# Substitutions in a nanobody against a winged helix-turn-helix regulator

The target is a winged helix-turn-helix transcriptional regulator from Bacteroidales.

Target sequence: MRTEPKPNQNRTKTEQKNQIIDLIRTNVLITRIELAKQLGLHESSVQRRLDALVREGRLHHIGPTNGGSWEVIE

Starting nanobody, numbered sequentially along the chain: QVQLQESGGGLVQAGGSLRLSCAASGTGSTFPIMGWYRQAPGKERELVAGIYSSGNARYADSVKSRFTISRDNAKNTVYLQMNSLKPEDTAVYYCAAIDERNQDYLYWGQGTQVTVSS

A model of the two together, with the target as the first chain:
């Protein structure tokens, strides 16, 4: 992975969401801060993508609203 | 604060079995996911298995059908039953967990050595 983020010019929100799914599938214990690091995104952007994935039924959120973890829905 | 304590490692012959345990402690702690990583000498640490508080489990391809992860939510304890062990399973095995209150931090145990001889 590159050490610096690639800004939004090369990736759509759909592509970012797909990357999040792949990272979680590969490492179910991945934290939100590690997702942000690997994707080169701010944590708030990662949180927005996670929220969208839950709304779309691609992730299941486990735990309290302001915490918890995410499971990929297959 | 959360503390993780592994047990059950050791030396075993190829084809044998081991059961690892990891107890998590901490007042008021709930762990939406717990799991196991391993690290062999000269290699990157890799996920072995994870288990959600629901009981749904996920496994690395290299250990599927041979390893079974389980948990006891009342005891905040996760287990790894390792069957049909191979020399390539030799590694330090680390318990890991996410506390629901801090989704940005991964807690780790100290590790337990598993050595599989042929």
């Amino acid at each position: 992975m590159r050490t610096e983020p690639k800004p939004n010019q090369n990736r759509t929100k759909t592509e970012q969401k797909n990357q999040i799914i792949d990272l979680i599938r590969t490492n179910v214990l991945i934290t939100r801060i590690e997702l942000a690091k690997q994707l080169g995104l701010h944590e708030s952007s990662v949180q927005r993508r996670l929220d969208a994935l839950v709304r779309e039924g691609r992730l299941h959120h486990i735990g309290p609203t302001n915490g918890g973890s995410w499971e990929v829905i297959e | 604060q959360v503390q993780l304590q592994e047990s059950g490692g050791g030396l075993v012959q190829a084809g044998g079995s081991l059961r690892l345990s990891c107890a998590a402690s901490g007042t008021g702690s709930t762990f939406p996911i717990m799991g196991w990583y391993r690290q062999a000498p000269g290699k990157e640490r890799e996920l072995v298995a994870g288990i959600y508080s629901s009981g749904n489990a996920r496994y690395a391809d290299s250990v599927k059908s041979r390893f079974t992860i389980s948990r006891d939510n009342a005891k905040n304890t996760v287990y790894l039953q390792m069957n049909s062990l191979k020399p390539e399973d030799t590694a330090v095995y680390y318990c890991a967990a996410i506390d629901e209150r801090n989704q940005d931090y991964l807690y780790w145990g100290q590790g337990t050595q598993v050595t599989v001889s042929s």

All structures here are computed models, and every binding outcome is a prediction drawn from them rather than a measurement.

Will the target be bound less tightly after E100S and Y105E, both in the binder's CDR3? No, it is predicted to be bound more tightly. Serine keeps the glutamate's contact with target P64 and its backbone hydrogen bond with G68, suggesting that the charge at 100 is dispensable. Residue 105 only grazes target T31 before and after, while binder Q103 gains a hydrogen bond to target Q47. Neither substitution can be credited alone, and both enter the running best.

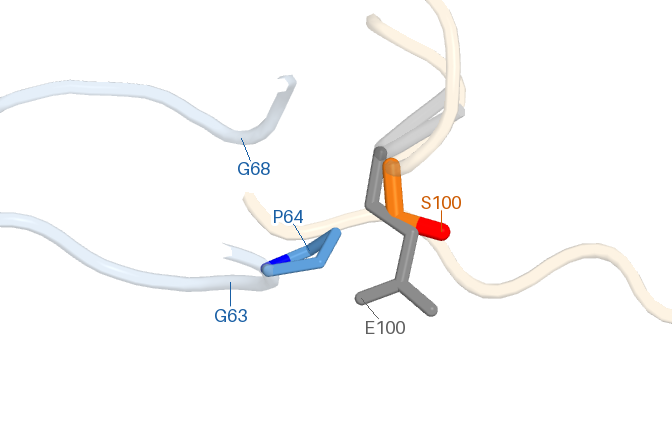
E100S beside target G63, P64 and G68, with the old side chain gray, the new one orange and the target's residues blue. Dashes in these pictures mark polar contacts in a single prediction; the description keeps to bonds found in a majority of the models.

Do N56R in CDR2 and D104E in CDR3 compromise recognition of the target? Yes, predicted recognition suffers badly. Arginine turns a hydrogen bond with target E71 into a salt bridge. Glutamate, like aspartate, pairs with target R32 and lies near the like-charged E43. However, binder Q103 loses its backbone hydrogen bond with target R32, so one or both longer side chains may nudge the interface out of register. Both are dropped.

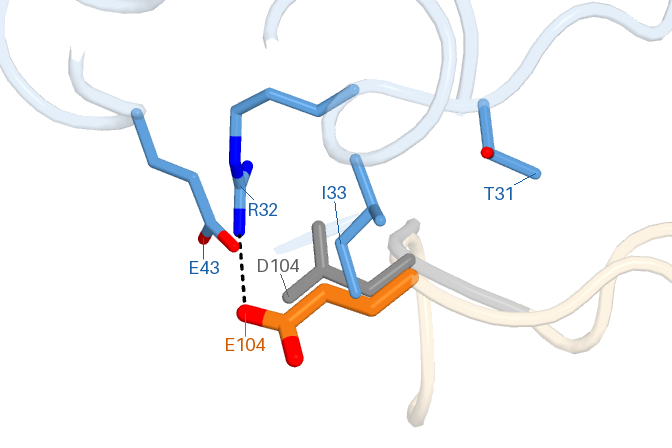
D104E with target T31, R32, I33 and E43.

What does R58I in CDR2 do to the interaction? It greatly loosens the modelled interaction and is discarded. The arginine lies against target V28, forms a salt bridge with E71 and hydrogen bonds to the backbone of V72. Isoleucine can make neither polar link, which may be why the variant cannot be placed reliably on the target.

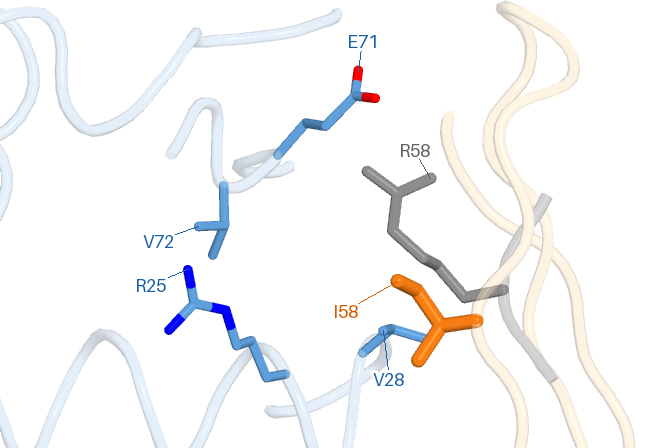
R58I with target R25, V28, E71 and V72.

Will the target be held less tightly after Q103P in CDR3? No, more tightly, the prediction says, and proline joins the running best. It gives up glutamine's hydrogen bond to target Q47 but keeps the backbone bond with R32 and still rests against R32, G67 and W70. Neighbouring binder D104 gains a hydrogen bond to the backbone of target I33. Proline's ring restricts the main chain and plausibly holds the loop in a shape that fits.

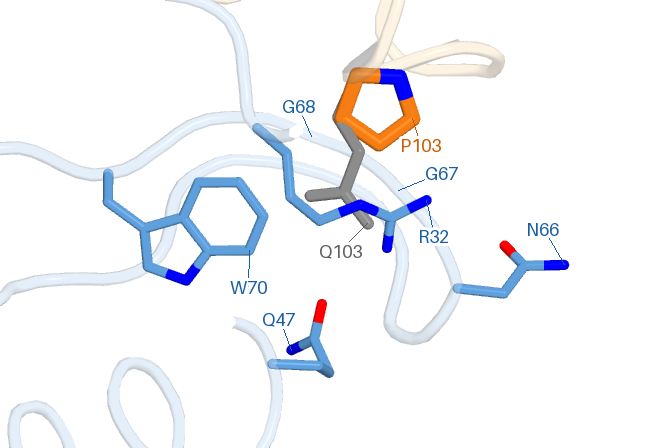
Q103P among target R32, Q47, G67 and W70.

Does Y52E in CDR2 compromise recognition? Yes, severely in the model, so tyrosine stays. It touches target V28, I62 and E71 and hydrogen bonds to the backbone of W70, whereas the glutamate variant finds no convincing way to dock. Losing the ring and bringing a negative charge near target E71 are both likely costs.

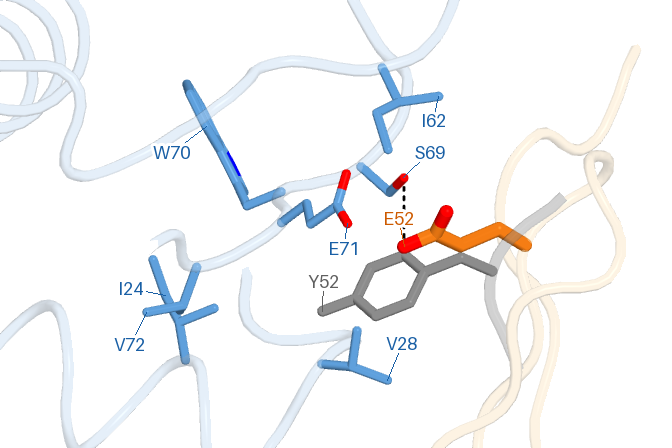
Y52E with target V28, I62, W70 and E71.

What do I98V and P103D, both in CDR3, do to the interaction? They are predicted to loosen it sharply, and neither is kept. Valine loses isoleucine's contact with target T31 and only brushes L29 and G68. Aspartate gains a salt bridge with target R32 and a hydrogen bond to the backbone of G68, but forfeits proline's backbone bond with R32 and its packing against R32 and W70. The new polar links apparently fail to cover the combined losses.

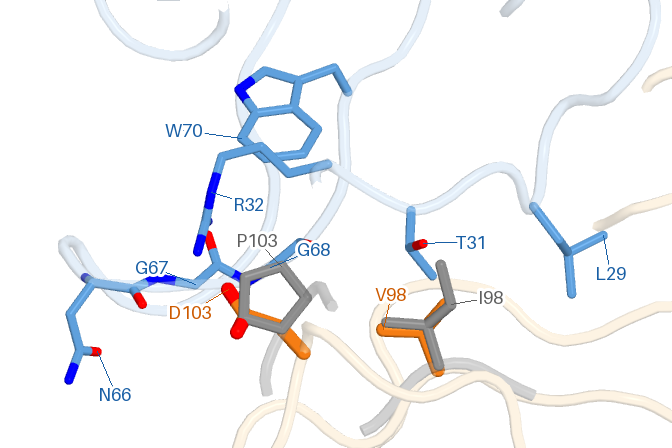
P103D and I98V with target L29, T31, R32, G68 and W70.

Will the target be bound less tightly after P32I in CDR1? Yes, much weaker binding is expected, and proline remains. Isoleucine still meets target I62 and G68 but trades S69 for G63, while binder I98 and S100 lose touch with target T31 and P64, respectively. The bulkier side chain may shift how the nanobody sits.

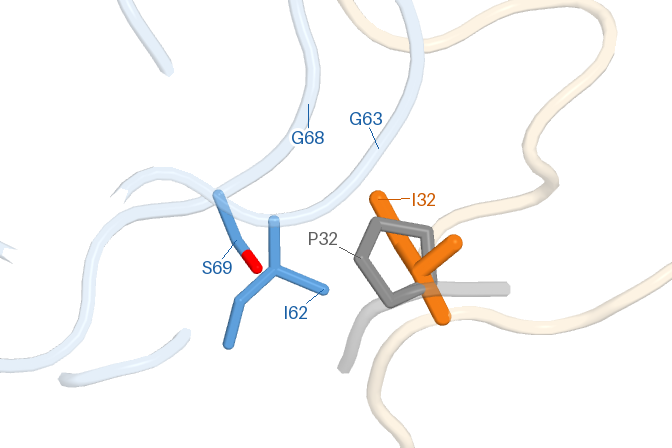
P32I with target I62, G63, G68 and S69.

Does Y52F compromise recognition? Yes, computed recognition falls steeply, and the substitution is dropped. Phenylalanine still lays a ring against target I62, W70 and E71, but without the hydroxyl it cannot hydrogen bond to the backbone of W70, and the contact with V28 goes too. Since only the hydroxyl is removed, this round strongly suggests that its bond matters.

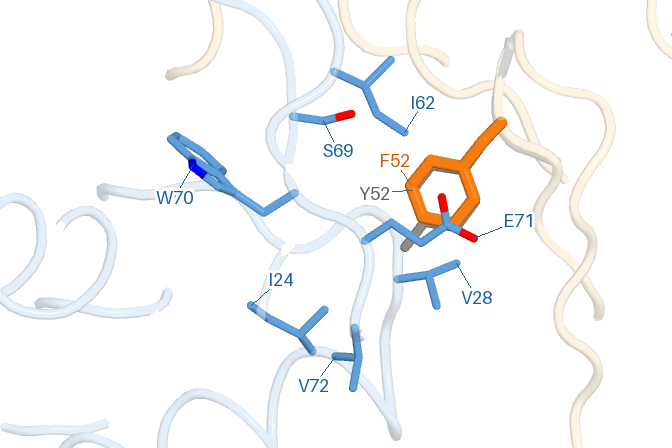
Y52F with target V28, I62, W70 and E71.

What does A57P in CDR2 do to the interaction? Nothing notable; the predicted interaction holds. Neither alanine nor proline makes lasting contact with the target, which probably explains the tolerance right beside the sensitive binder R58. The running best keeps alanine.

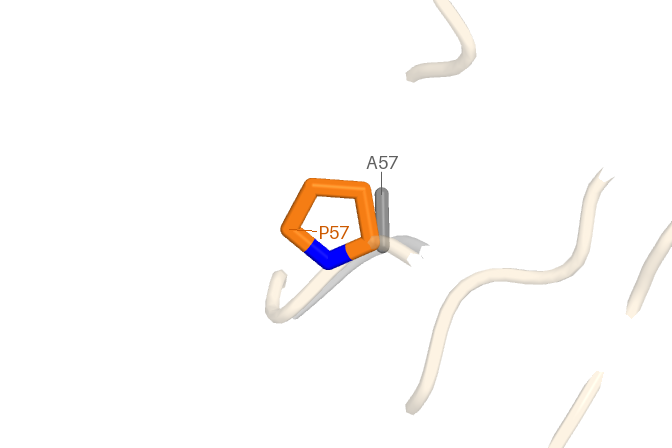
A57P, with no target residue close enough to be drawn.

Will the target be held less tightly after I98D? Yes, far less tightly in the model, so isoleucine stays. Aspartate swaps packing against target T31 for a hydrogen bond to S69, and binder P32, S100 and P103 all lose some packing. One inference is that a new hydrogen bond cannot repay the cost of putting a charge where a nonpolar side chain fitted.

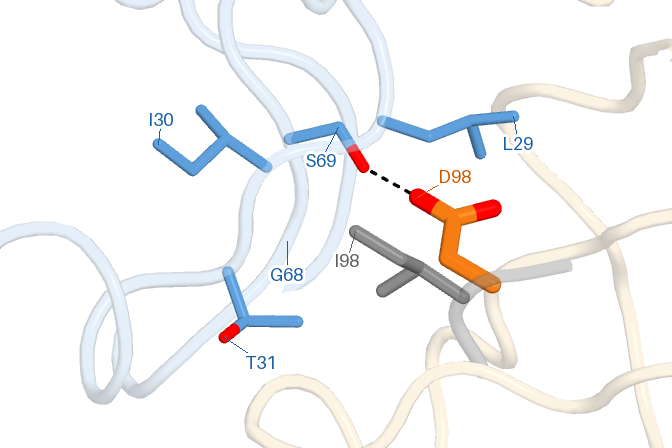
I98D with target L29, T31, G68 and S69.

Do G35Q in CDR1 and R58H in CDR2 compromise recognition? Yes, predicted recognition is heavily compromised, and both are discarded. No trustworthy arrangement of the complex emerges. Histidine, shorter and mostly uncharged, is unlikely to preserve arginine's salt bridge with target E71, while glutamine adds bulk where glycine just skims target L29. Either could be responsible, though the result echoes R58I.

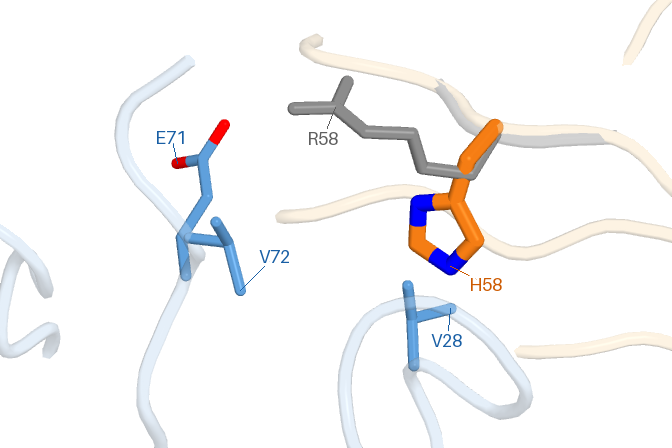
R58H laid onto the earlier design's pose, with target V28, E71 and V72.

What does P103M do to the interaction? It loosens the computed interaction, so proline is retained. Methionine makes the same backbone bond with target R32 and touches the same R32, G67 and W70. These contacts do not explain the decline, but it fits the idea that proline contributes rigidity.

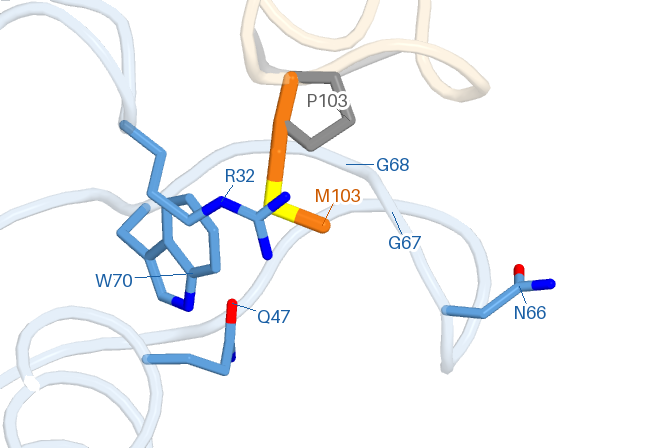
P103M among target R32, Q47, G67 and W70.

Will the target be bound less tightly after Y52L and E105M? Yes, predicted binding is far weaker, and neither is adopted. The variant has no dependable placement on the target. Binder E105 hardly reaches target T31, so suspicion falls on leucine, which lacks both tyrosine's ring and its hydroxyl, although this round does not separate the two substitutions.

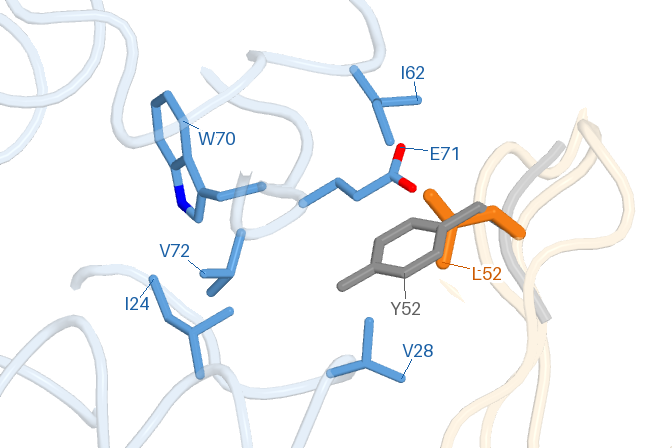
Y52L with target V28, I62, W70 and E71.

Do G28D in CDR1 and E105Y in CDR3 compromise recognition? No, modelled recognition improves, and both pass into the running best, restoring the original tyrosine at 105. Binder residue 28 has no persistent target contact in either form, and 105 still only grazes target T31. Elsewhere, binder Y37, L47 and Y52 gain packing against target N27, L29 and W70, respectively, while I98 and S100 lose some. Any benefit seems indirect and cannot be assigned to either substitution.

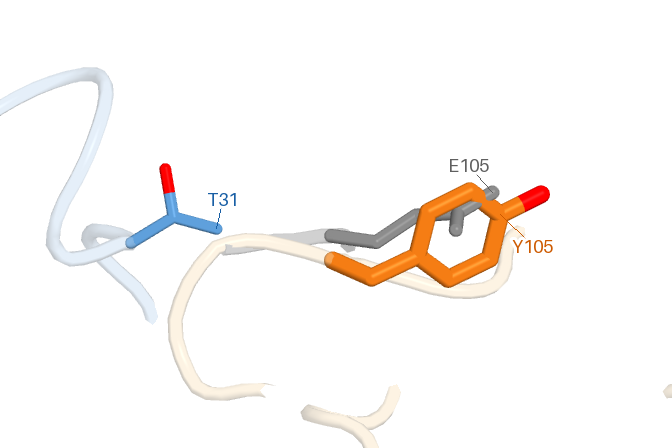
E105Y beside target T31.

What do S100A and Y105K in CDR3 do to the interaction? They are expected to loosen it, and both are left behind. Alanine keeps the backbone bond with target G68 and picks up contact with P64, while lysine, like tyrosine, scarcely meets T31. Binder L47 loses contact with target L29, but the contacts offer no clear cause.

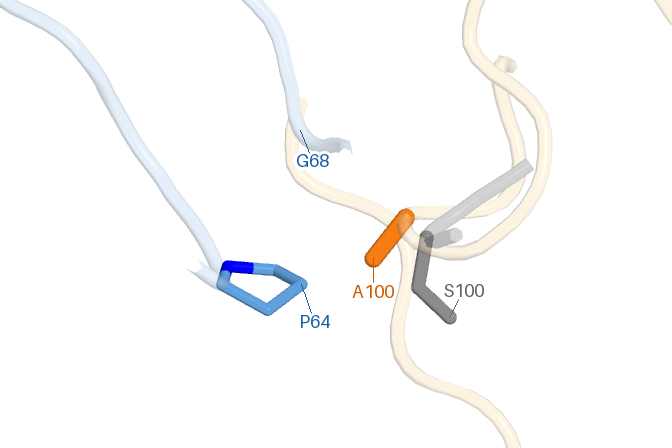
S100A with target P64 and G68.

Will the target be held less tightly after M34S in CDR1 and N102Y in CDR3? Yes, far less tightly by prediction, so the running best stands. Before and after, residue 34 only brushes target L29 and 102 makes no stable contact, yet binder L47, Y52 and P103 all lose some packing. This methionine usually points into a nanobody's core, so shrinking it may unsettle the binding loops, though N102Y could also contribute.

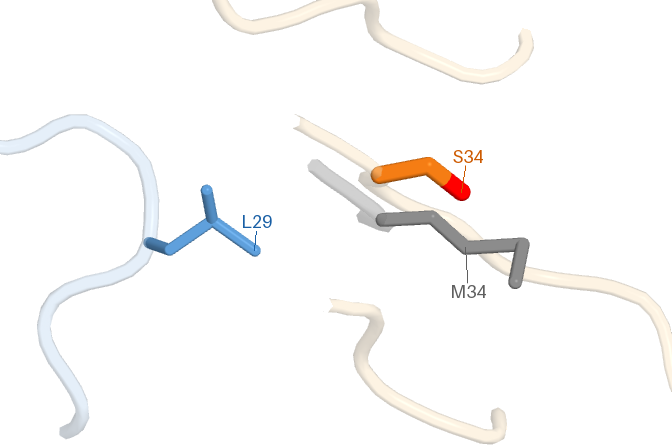
M34S beside target L29.

The best design overall carries G28D, E100S and Q103P, and it is predicted to bind far better than the starting nanobody.

Final sequence: QVQLQESGGGLVQAGGSLRLSCAASGTDSTFPIMGWYRQAPGKERELVAGIYSSGNARYADSVKSRFTISRDNAKNTVYLQMNSLKPEDTAVYYCAAIDSRNPDYLYWGQGTQVTVSS

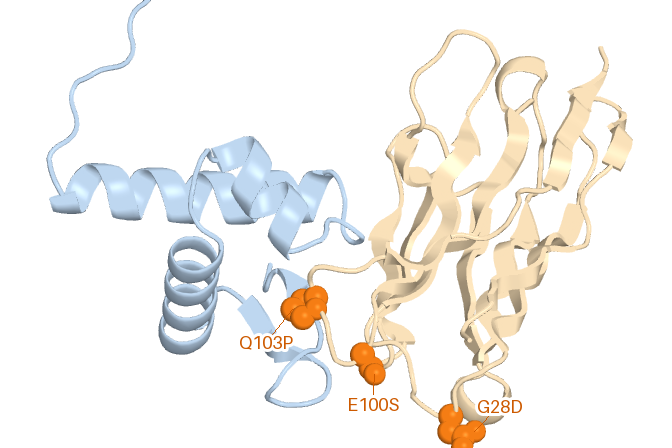
The whole final complex, with the target pale blue, the binder pale orange and the side chains of G28D, E100S and Q103P as orange spheres.

What, then, does this target want from a binder? In CDR2, the predictions favor tyrosine at 52, with its ring against target I62 and its hydroxyl available to the backbone of W70, and arginine at 58 to pair with target E71. They favor proline at 32 against target I62, G68 and S69, proline at 103 against target R32, G67 and W70, and nonpolar isoleucine at 98 near target L29. A small serine suffices at 100, where the bond to target G68 comes from the backbone. Binder I33, Y37, L47 and L106 cover the target's N27 to L29 loop, though their preferences are untested.

The predictions argue against removing the hydroxyl at 52, replacing the arginine at 58 or either proline, and putting an acid at 98. With less certainty, because the substitutions came in pairs, they favor keeping the binder's short N56 and D104 opposite target E71 and R32, and leaving its M34 and G35 alone. They give no encouragement to adding a salt bridge at the expense of existing packing and backbone hydrogen bonds.